A minibinder for clostridial NusG

The target was the transcription termination/antitermination protein NusG from Clostridia.

Target sequence: MRKKWYVLFTKTGEEKKLKEAIEHIFPPDEVKPLIPRRRLMEKRQGKKIEVVRTLFPGYVFINTVMTEETYRSIKLMPVSAKLLMTDLEPAEVPPEEMKPILRLTSVSDVIGFSTGIRVGTKVKIIEGPLKDFEGIIIDVDSRKGRAKVMLDILNETKKVDLGLTVIKDIEKSKSI

Starting minibinder sequence: DALEEKIRELQDLKREADSDEDRSVLDQVIELYKAARDLGGRVELEPDGSLVFRSKDGREETLKR

Modelled complex:
Amino acid sequence: MRKKWYVLFTKTGEEKKLKEAIEHIFPPDEVKPLIPRRRLMEKRQGKKIEVVRTLFPGYVFINTVMTEETYRSIKLMPVSAKLLMTDLEPAEVPPEEMKPILRLTSVSDVIGFSTGIRVGTKVKIIEGPLKDFEGIIIDVDSRKGRAKVMLDILNETKKVDLGLTVIKDIEKSKSI
Amino acid sequence: DALEEKIRELQDLKREADSDEDRSVLDQVIELYKAARDLGGRVELEPDGSLVFRSKDGREETLKR
Repeated sequence: MRKKWYVLFTKTGEEKKLKEAIEHIFPPDEVKPLIPRRRLMEKRQGKKIEVVRTLFPGYVFINTVMTEETYRSIKLMPVSAKLLMTDLEPAEVPPEEMKPILRLTSVSDVIGFSTGIRVGTKVKIIEGPLKDFEGIIIDVDSRKGRAKVMLDILNETKKVDLGLTVIKDIEKSKSI
Repeated sequence: DALEEKIRELQDLKREADSDEDRSVLDQVIELYKAARDLGGRVELEPDGSLVFRSKDGREETLKR
């Protein structure tokens, strides 16, 4: 039996709490949770700060073989969560929708900044999670340091920002 | 090897560039990777998306916006 990906939906801001509950209840080889997160730069009180935000608020992905026993165990968890369903069955995230998410999180659950260079009117990614993945980028805001990407989850299109630094100048620093 | 492939990739991008400003930035990025190849060291991606060359003897050069 092959493991598949499913979604547990919870209140925004409670994703980590749900993930920790899953990890306490299930062995990682039985049910493995994933909360994709992203590093962004935000401006607060005139100062740029680095923050980490959830990629899909309220979503906790789980990788498991969805047997009746596992389904029951998930439903009995002492946490507020809803397993997303299609036609009274747990809704599998199609592999083609999950693949970009897994690729972006392959190094870390926190998707870091990518590095780009302007070539003509386009921005080319030279390093980072978006390297060789420019096809999902629909817009670049170099001033805010963001690349807007398009991802599909259970046939719903999600547009989210990921961190992007576009190199325009070199700042040299040397240690002695 | 990975550094040679990266340098070749960046040189290909430079041939696509259509302004001297873009080519100048690409030259500086190419020289960063060449320094890692020729002098020893590494190019690392920082959490803020900047690229840093770090030599064996502790020299650093940073590419950022």

Every structure and binding outcome described here came from prediction, and none was measured.

With Glu16Ile and Arg65Gln, the binder was predicted to hold the target about as firmly as the starting design. Ile16, in the first helix, settled against the target's Val119, which the glutamate had only grazed. At the binder's C-terminus, Gln65 removed a positive charge from beside the target's Lys48 but gave up hydrogen bonds to the backbone of Ser142 and Arg143. Gains and losses may have cancelled, and the starting sequence remained the working design.

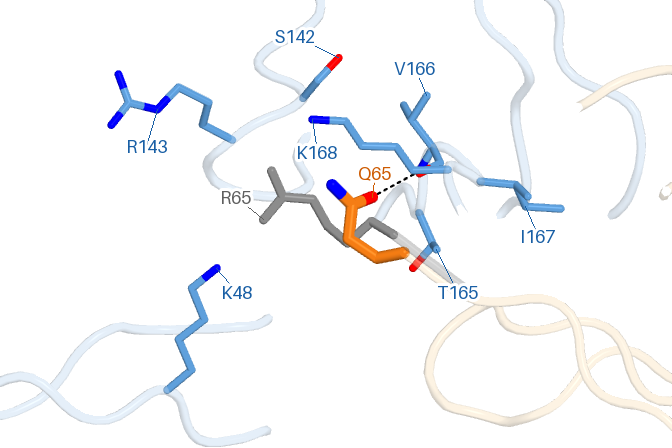
Arg65Gln, with the old side chain in gray, the new one in orange and target residues, including Lys48, Ser142 and Arg143, in blue. Here and below, any dashes link polar atoms that lie close in one sampled model; the text counts only contacts that most of the models share.

For the variant combining Val25Thr, Gln28Asn and Glu61Met, predicted affinity rose. In the second helix, Thr25 kept contact with the target's Ile167 but not Lys168, and Asn28 still lay against Ile170. In the third strand, Met61 packed against the target's Lys172, which the glutamate had scarcely reached. The binder's Glu31 also gained a salt bridge to that lysine, while its Val29 lost contact with the target's Ile117. Better engagement of Lys172 may explain the gain, though no single swap could be credited. All three entered the working design.

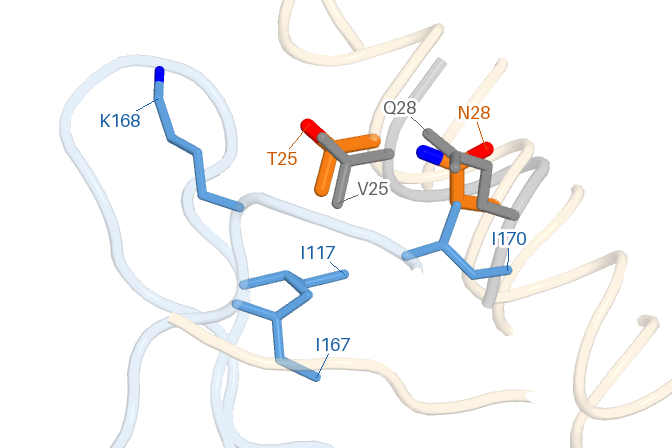
Val25Thr and Gln28Asn with target residues Ile117, Ile167, Lys168 and Ile170.

In the Leu26Ile and Glu60Thr variant, the binder's modelled hold on the target was stronger. Ile26 rested on the target's Ile117, as the leucine had. Thr60 kept the backbone pairing with the target's Ser173 and added another hydrogen bond to it, although the binder's Lys64 stopped packing against the target's Glu171. Threonine favors extended strands and may have steadied this pairing, but its effect was not isolated. Both swaps were carried forward.

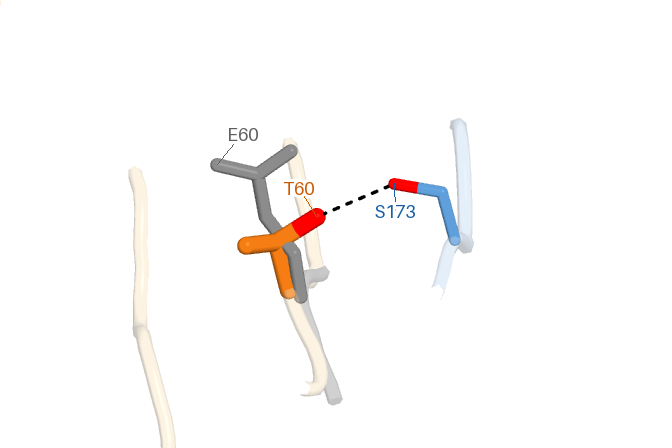
Glu60Thr beside the target's Ser173.

The computed result for Leu45Met was essentially unaltered binding. Leucine at this first-strand position only brushed the target, whereas the longer methionine reached Phe113 and Ser114. Elsewhere, the binder's Thr60 gained a backbone hydrogen bond to the target's Ser173, and Gly58 lost its pairing with Ser175. The extra packing brought no evident net benefit, and Leu45 stayed.

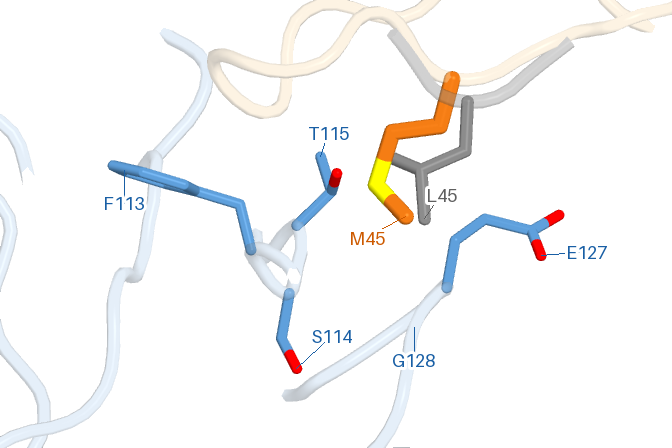
Leu45Met with target residues Phe113, Ser114 and Thr115.

Modelling suggested that, upon Asp18Gln and Gly49Leu, the binder lost much of its affinity, and no reliable bound arrangement emerged. Asp18, in a loop, had hardly met the target's Gly120, but Gly49, in the second strand, had hydrogen-bonded through its backbone to the target's Thr115. Glycine allows a close approach that a leucine side chain could obstruct, making that swap the likelier cause. Neither was kept.

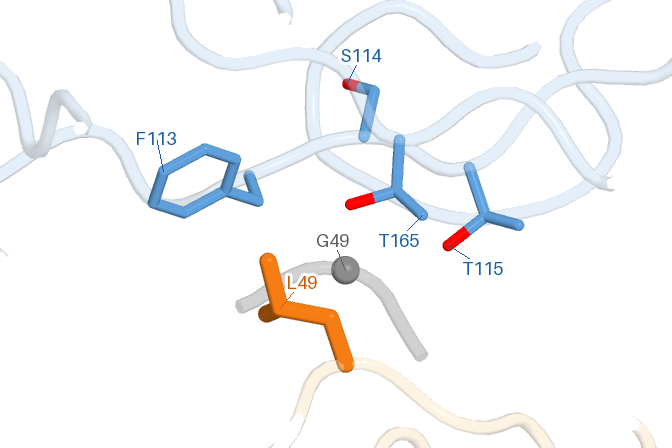
Gly49Leu with target residues Phe113, Ser114, Thr115 and Thr165.

Leu51Tyr was predicted to be highly detrimental to binding. In the working design, this second-strand leucine nestled against the target's Thr115, Ile126 and Glu127. With tyrosine, the binder could not be placed on the target with confidence. The site probably lacked room for a rigid ring with a polar tip, and leucine was retained.

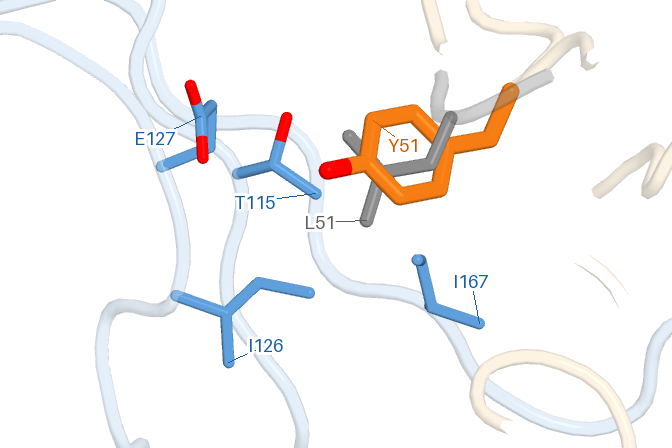
Leu51Tyr among target residues Thr115, Ile126, Glu127 and Ile167.

With Gly49Asp and Leu63Ala, the binder was predicted to hold the target far less firmly, and its position became uncertain. Aspartate put a charged side chain where the glycine backbone had bonded to the target's Thr115. Alanine removed most of a third-strand side chain that had covered the target's Ile167 and Ile170. Either crowding or lost hydrophobic contact could have been responsible, and both swaps were dropped.

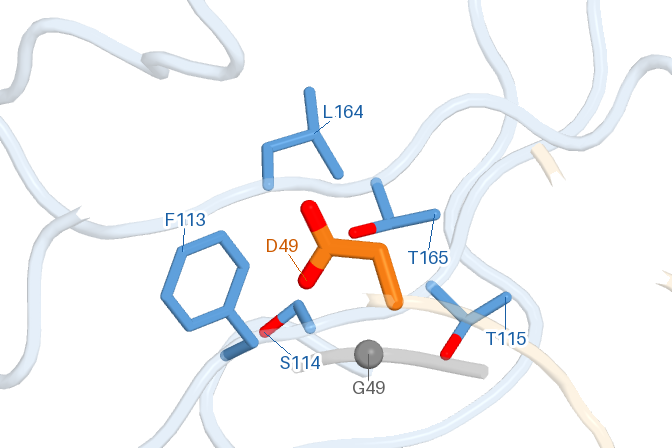
Gly49Asp, laid onto the earlier design's pose, near target residues Phe113, Thr115 and Thr165.

For the Lys6Ala and Met61Tyr variant, computed affinity fell sharply. Lys6, in the first helix, had formed a salt bridge with the target's Glu127 and a hydrogen bond to the backbone of Ile126, despite the like charge of Lys131 nearby. Alanine made no lasting contact. Since Tyr61 still lay against the target's Lys172, losing the polar contacts of Lys6 seemed the more plausible cause. The working design was unchanged.

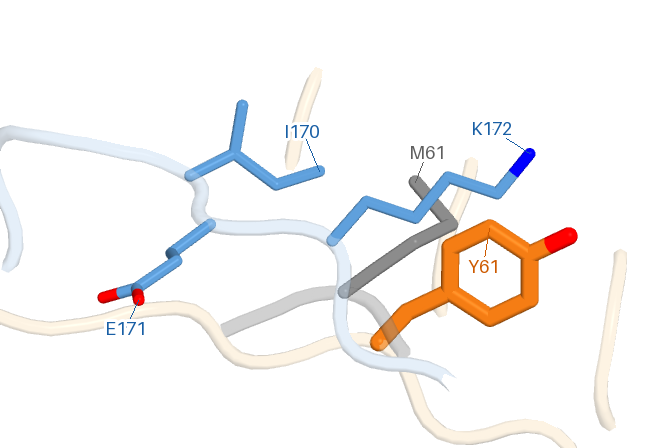
Met61Tyr with target residues Ile170, Glu171 and Lys172.

In the variant carrying Glu9Leu, Leu45Pro and Pro47Glu, the predicted hold was much weaker. Leu9 forfeited a salt bridge from the first helix to the target's Lys131. Pro45 touched the target's Glu127, but proline lacks an amide hydrogen and often disrupts strands. Glu47, in a loop, met the target's Arg39 while bringing its negative charge close to Glu50. Each swap had a possible cost, and none was adopted.

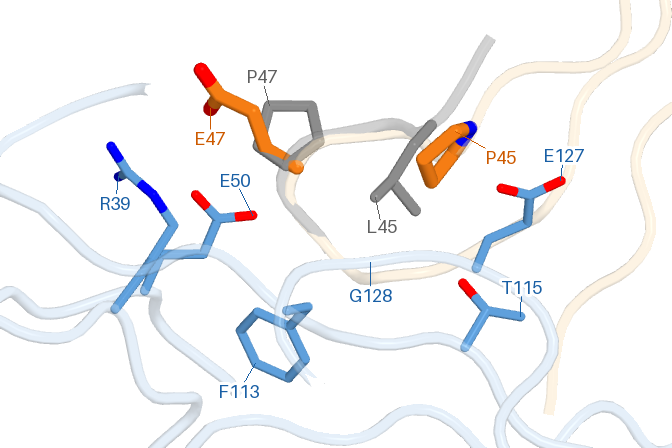
Pro47Glu and Leu45Pro with target residues Arg39, Glu50, Phe113 and Glu127.

The computed result for Asp48Ser with Asp57Asn was much weaker binding. Both positions lay in loops. Ser48 preserved the backbone hydrogen bond to the target's Thr165, and Asn57 lost only a glancing contact with Lys174. These contacts did not explain so large a decline, though the aspartates may have supported the loop shapes or supplied useful charge. Both aspartates stayed.

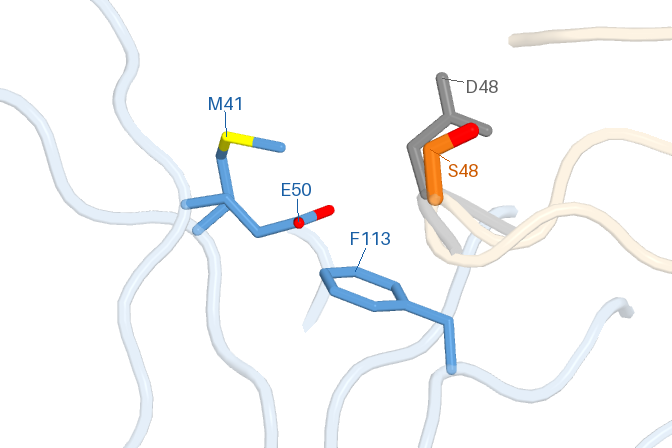
Asp48Ser with target residues Met41, Glu50 and Phe113.

Modelling suggested that, upon Asn28Phe, Tyr33His and Lys64Asp, the binder lost a great deal of affinity, leaving no trustworthy picture of the complex. Asn28 had rested on the target's Ile170, and Tyr33, also in the second helix, had hydrogen-bonded to Glu127. Lys64 had paired with the target backbone at Lys168 and Asp169 and formed a salt bridge to Glu171. Aspartate there could be repelled by the two acidic residues, although the bulkier Phe28 or shorter His33 might also have contributed. The variant was set aside.

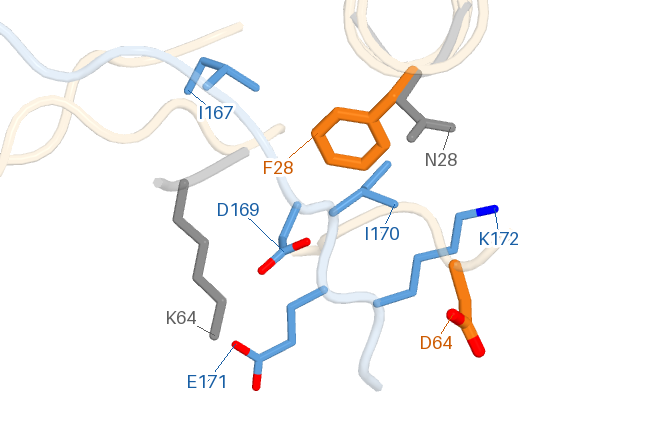
Lys64Asp and Asn28Phe, laid onto the earlier design's pose, with target residues Asp169, Ile170 and Glu171.

Leu13Ile together with Leu45Gly was expected to be strongly detrimental to binding. In the first helix, Ile13 kept contact with the target's Lys124 and added Ile117, while the binder's Glu16 gained a salt bridge to Lys124. However, the binder's Leu51 came away from the target's Thr115 and Ile126, and Gly58 no longer paired with Ser175. Glycine may have loosened the sheet that positioned Leu51, a reading consistent with the methionine and proline variants at position 45. Neither swap was retained.

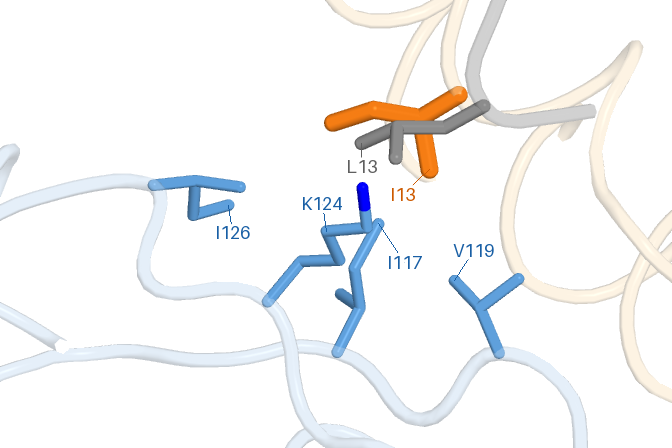
Leu13Ile with target residues Ile117, Val119, Lys124 and Ile126.

With Gly49Leu and Thr62Ser, the modelled binder held the target far less firmly and found no dependable position. Thr62 had paired with the target's Glu171 through backbone atoms, which serine also offers. Suspicion therefore fell again on a side chain at position 49, next to the target's Thr115, although that glycine was never replaced alone. The working design stood.

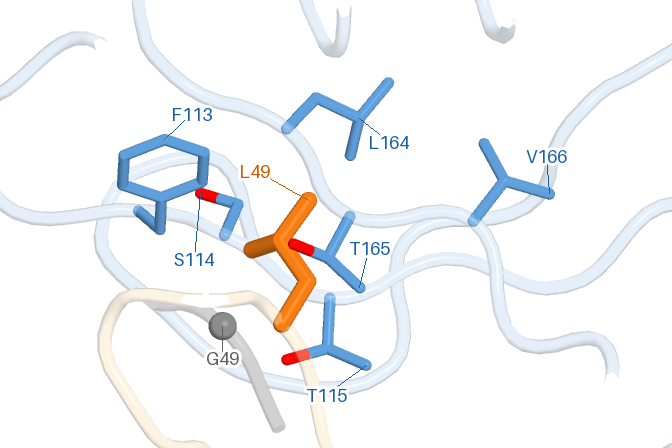
Gly49Leu, laid onto the earlier design's pose, with target residues Phe113, Thr115, Leu164 and Thr165.

For the Val29Ala variant, predicted affinity rose. In the working design as then modelled, this second-helix valine lay against the target's Ile117, whereas alanine only skimmed it. Reduced contact did not itself explain the gain. Alanine favors helices more than valine does, and its smaller size may have let neighboring residues settle more comfortably. The swap joined the working design.

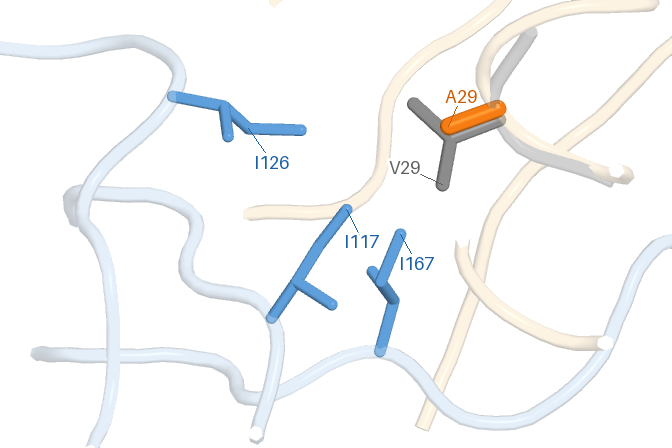
Val29Ala with target residues Ile117, Ile126 and Ile167.

In the Leu51Phe variant, the computed hold was far weaker, and the bound geometry could not be assigned reliably. Phenylalanine lacks the hydroxyl of tyrosine yet fared similarly. This suggested that the ring itself fitted poorly where leucine met the target's Thr115, Ile126 and Glu127. Leu51 was kept.

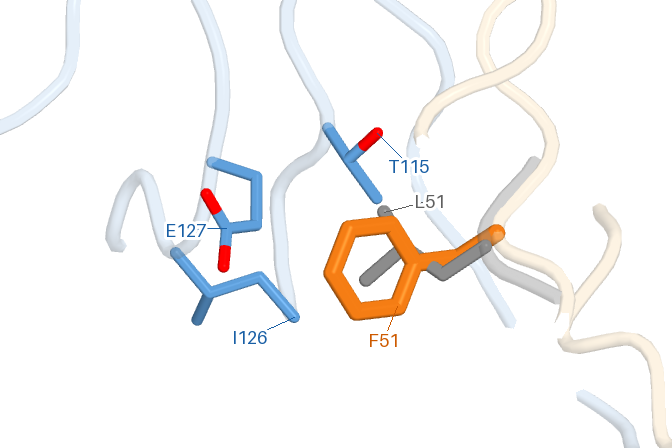
Leu51Phe with target residues Thr115, Ile126 and Glu127.

The computed result for Leu51Thr with Thr62Lys was weaker binding. Thr51 hydrogen-bonded to the target's Thr115 and still touched Glu127, but no longer packed against Ile126. Lys62 maintained the backbone pairing with the target's Glu171, while the binder's Lys64 lost its salt bridge to that residue and Gly58 lost its pairing with Ser175. A new hydrogen bond apparently did not repay these losses, and neither swap was taken up.

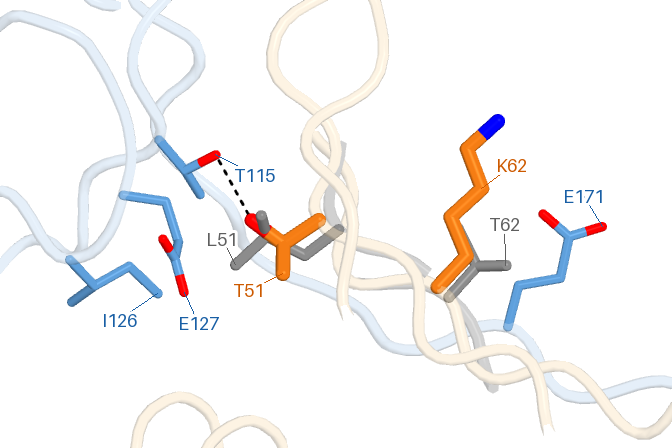
Leu51Thr and Thr62Lys with target residues Thr115, Ile126, Glu127 and Glu171.

The best design overall carried Val25Thr, Leu26Ile, Gln28Asn, Val29Ala, Glu60Thr and Glu61Met. It was predicted to bind far better than the starting design, and its interface was modelled with confidence.

Final sequence: DALEEKIRELQDLKREADSDEDRSTIDNAIELYKAARDLGGRVELEPDGSLVFRSKDGRTMTLKR

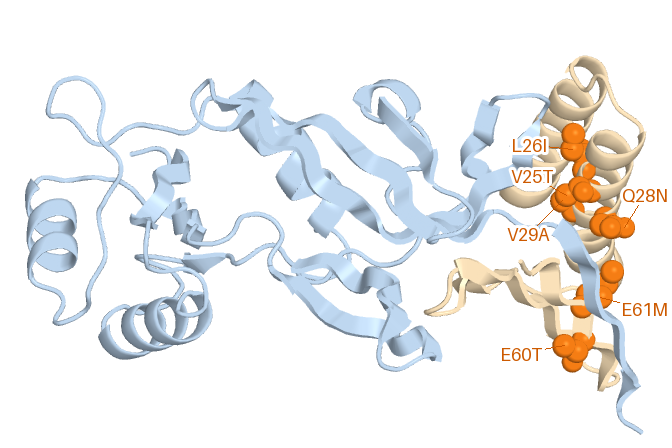
The final complex, with the target in pale blue, the binder in pale orange and side chains that differ from the start as orange spheres.

Against this target, the predictions favored a binder whose third strand paired, through the backbone of Gly58, Thr60, Thr62 and Lys64, with the target segment from Lys168 to Ser175. Aliphatic side chains covered the target's isoleucines: Leu51 on Ile126, Ile26 on Ile117, and Leu63 on Ile167 and Ile170. Compact residues suited binder positions 25, 28 and 29, although only Ala29 was shown to help on its own. The favored design also matched the target's charged residues, placing Lys6 and Tyr33 at Glu127, Glu9 at Lys131, Glu31 and Met61 at Lys172, and Lys64 at Glu171.

The predictions most clearly disfavored an aromatic ring at binder position 51. With less certainty, because the swaps came in combination, they also argued against a side chain at 49, glycine or proline at 45, a small residue at 51 or 63, and removing or reversing the charges of Lys6, Glu9, Asp48, Asp57 and Lys64.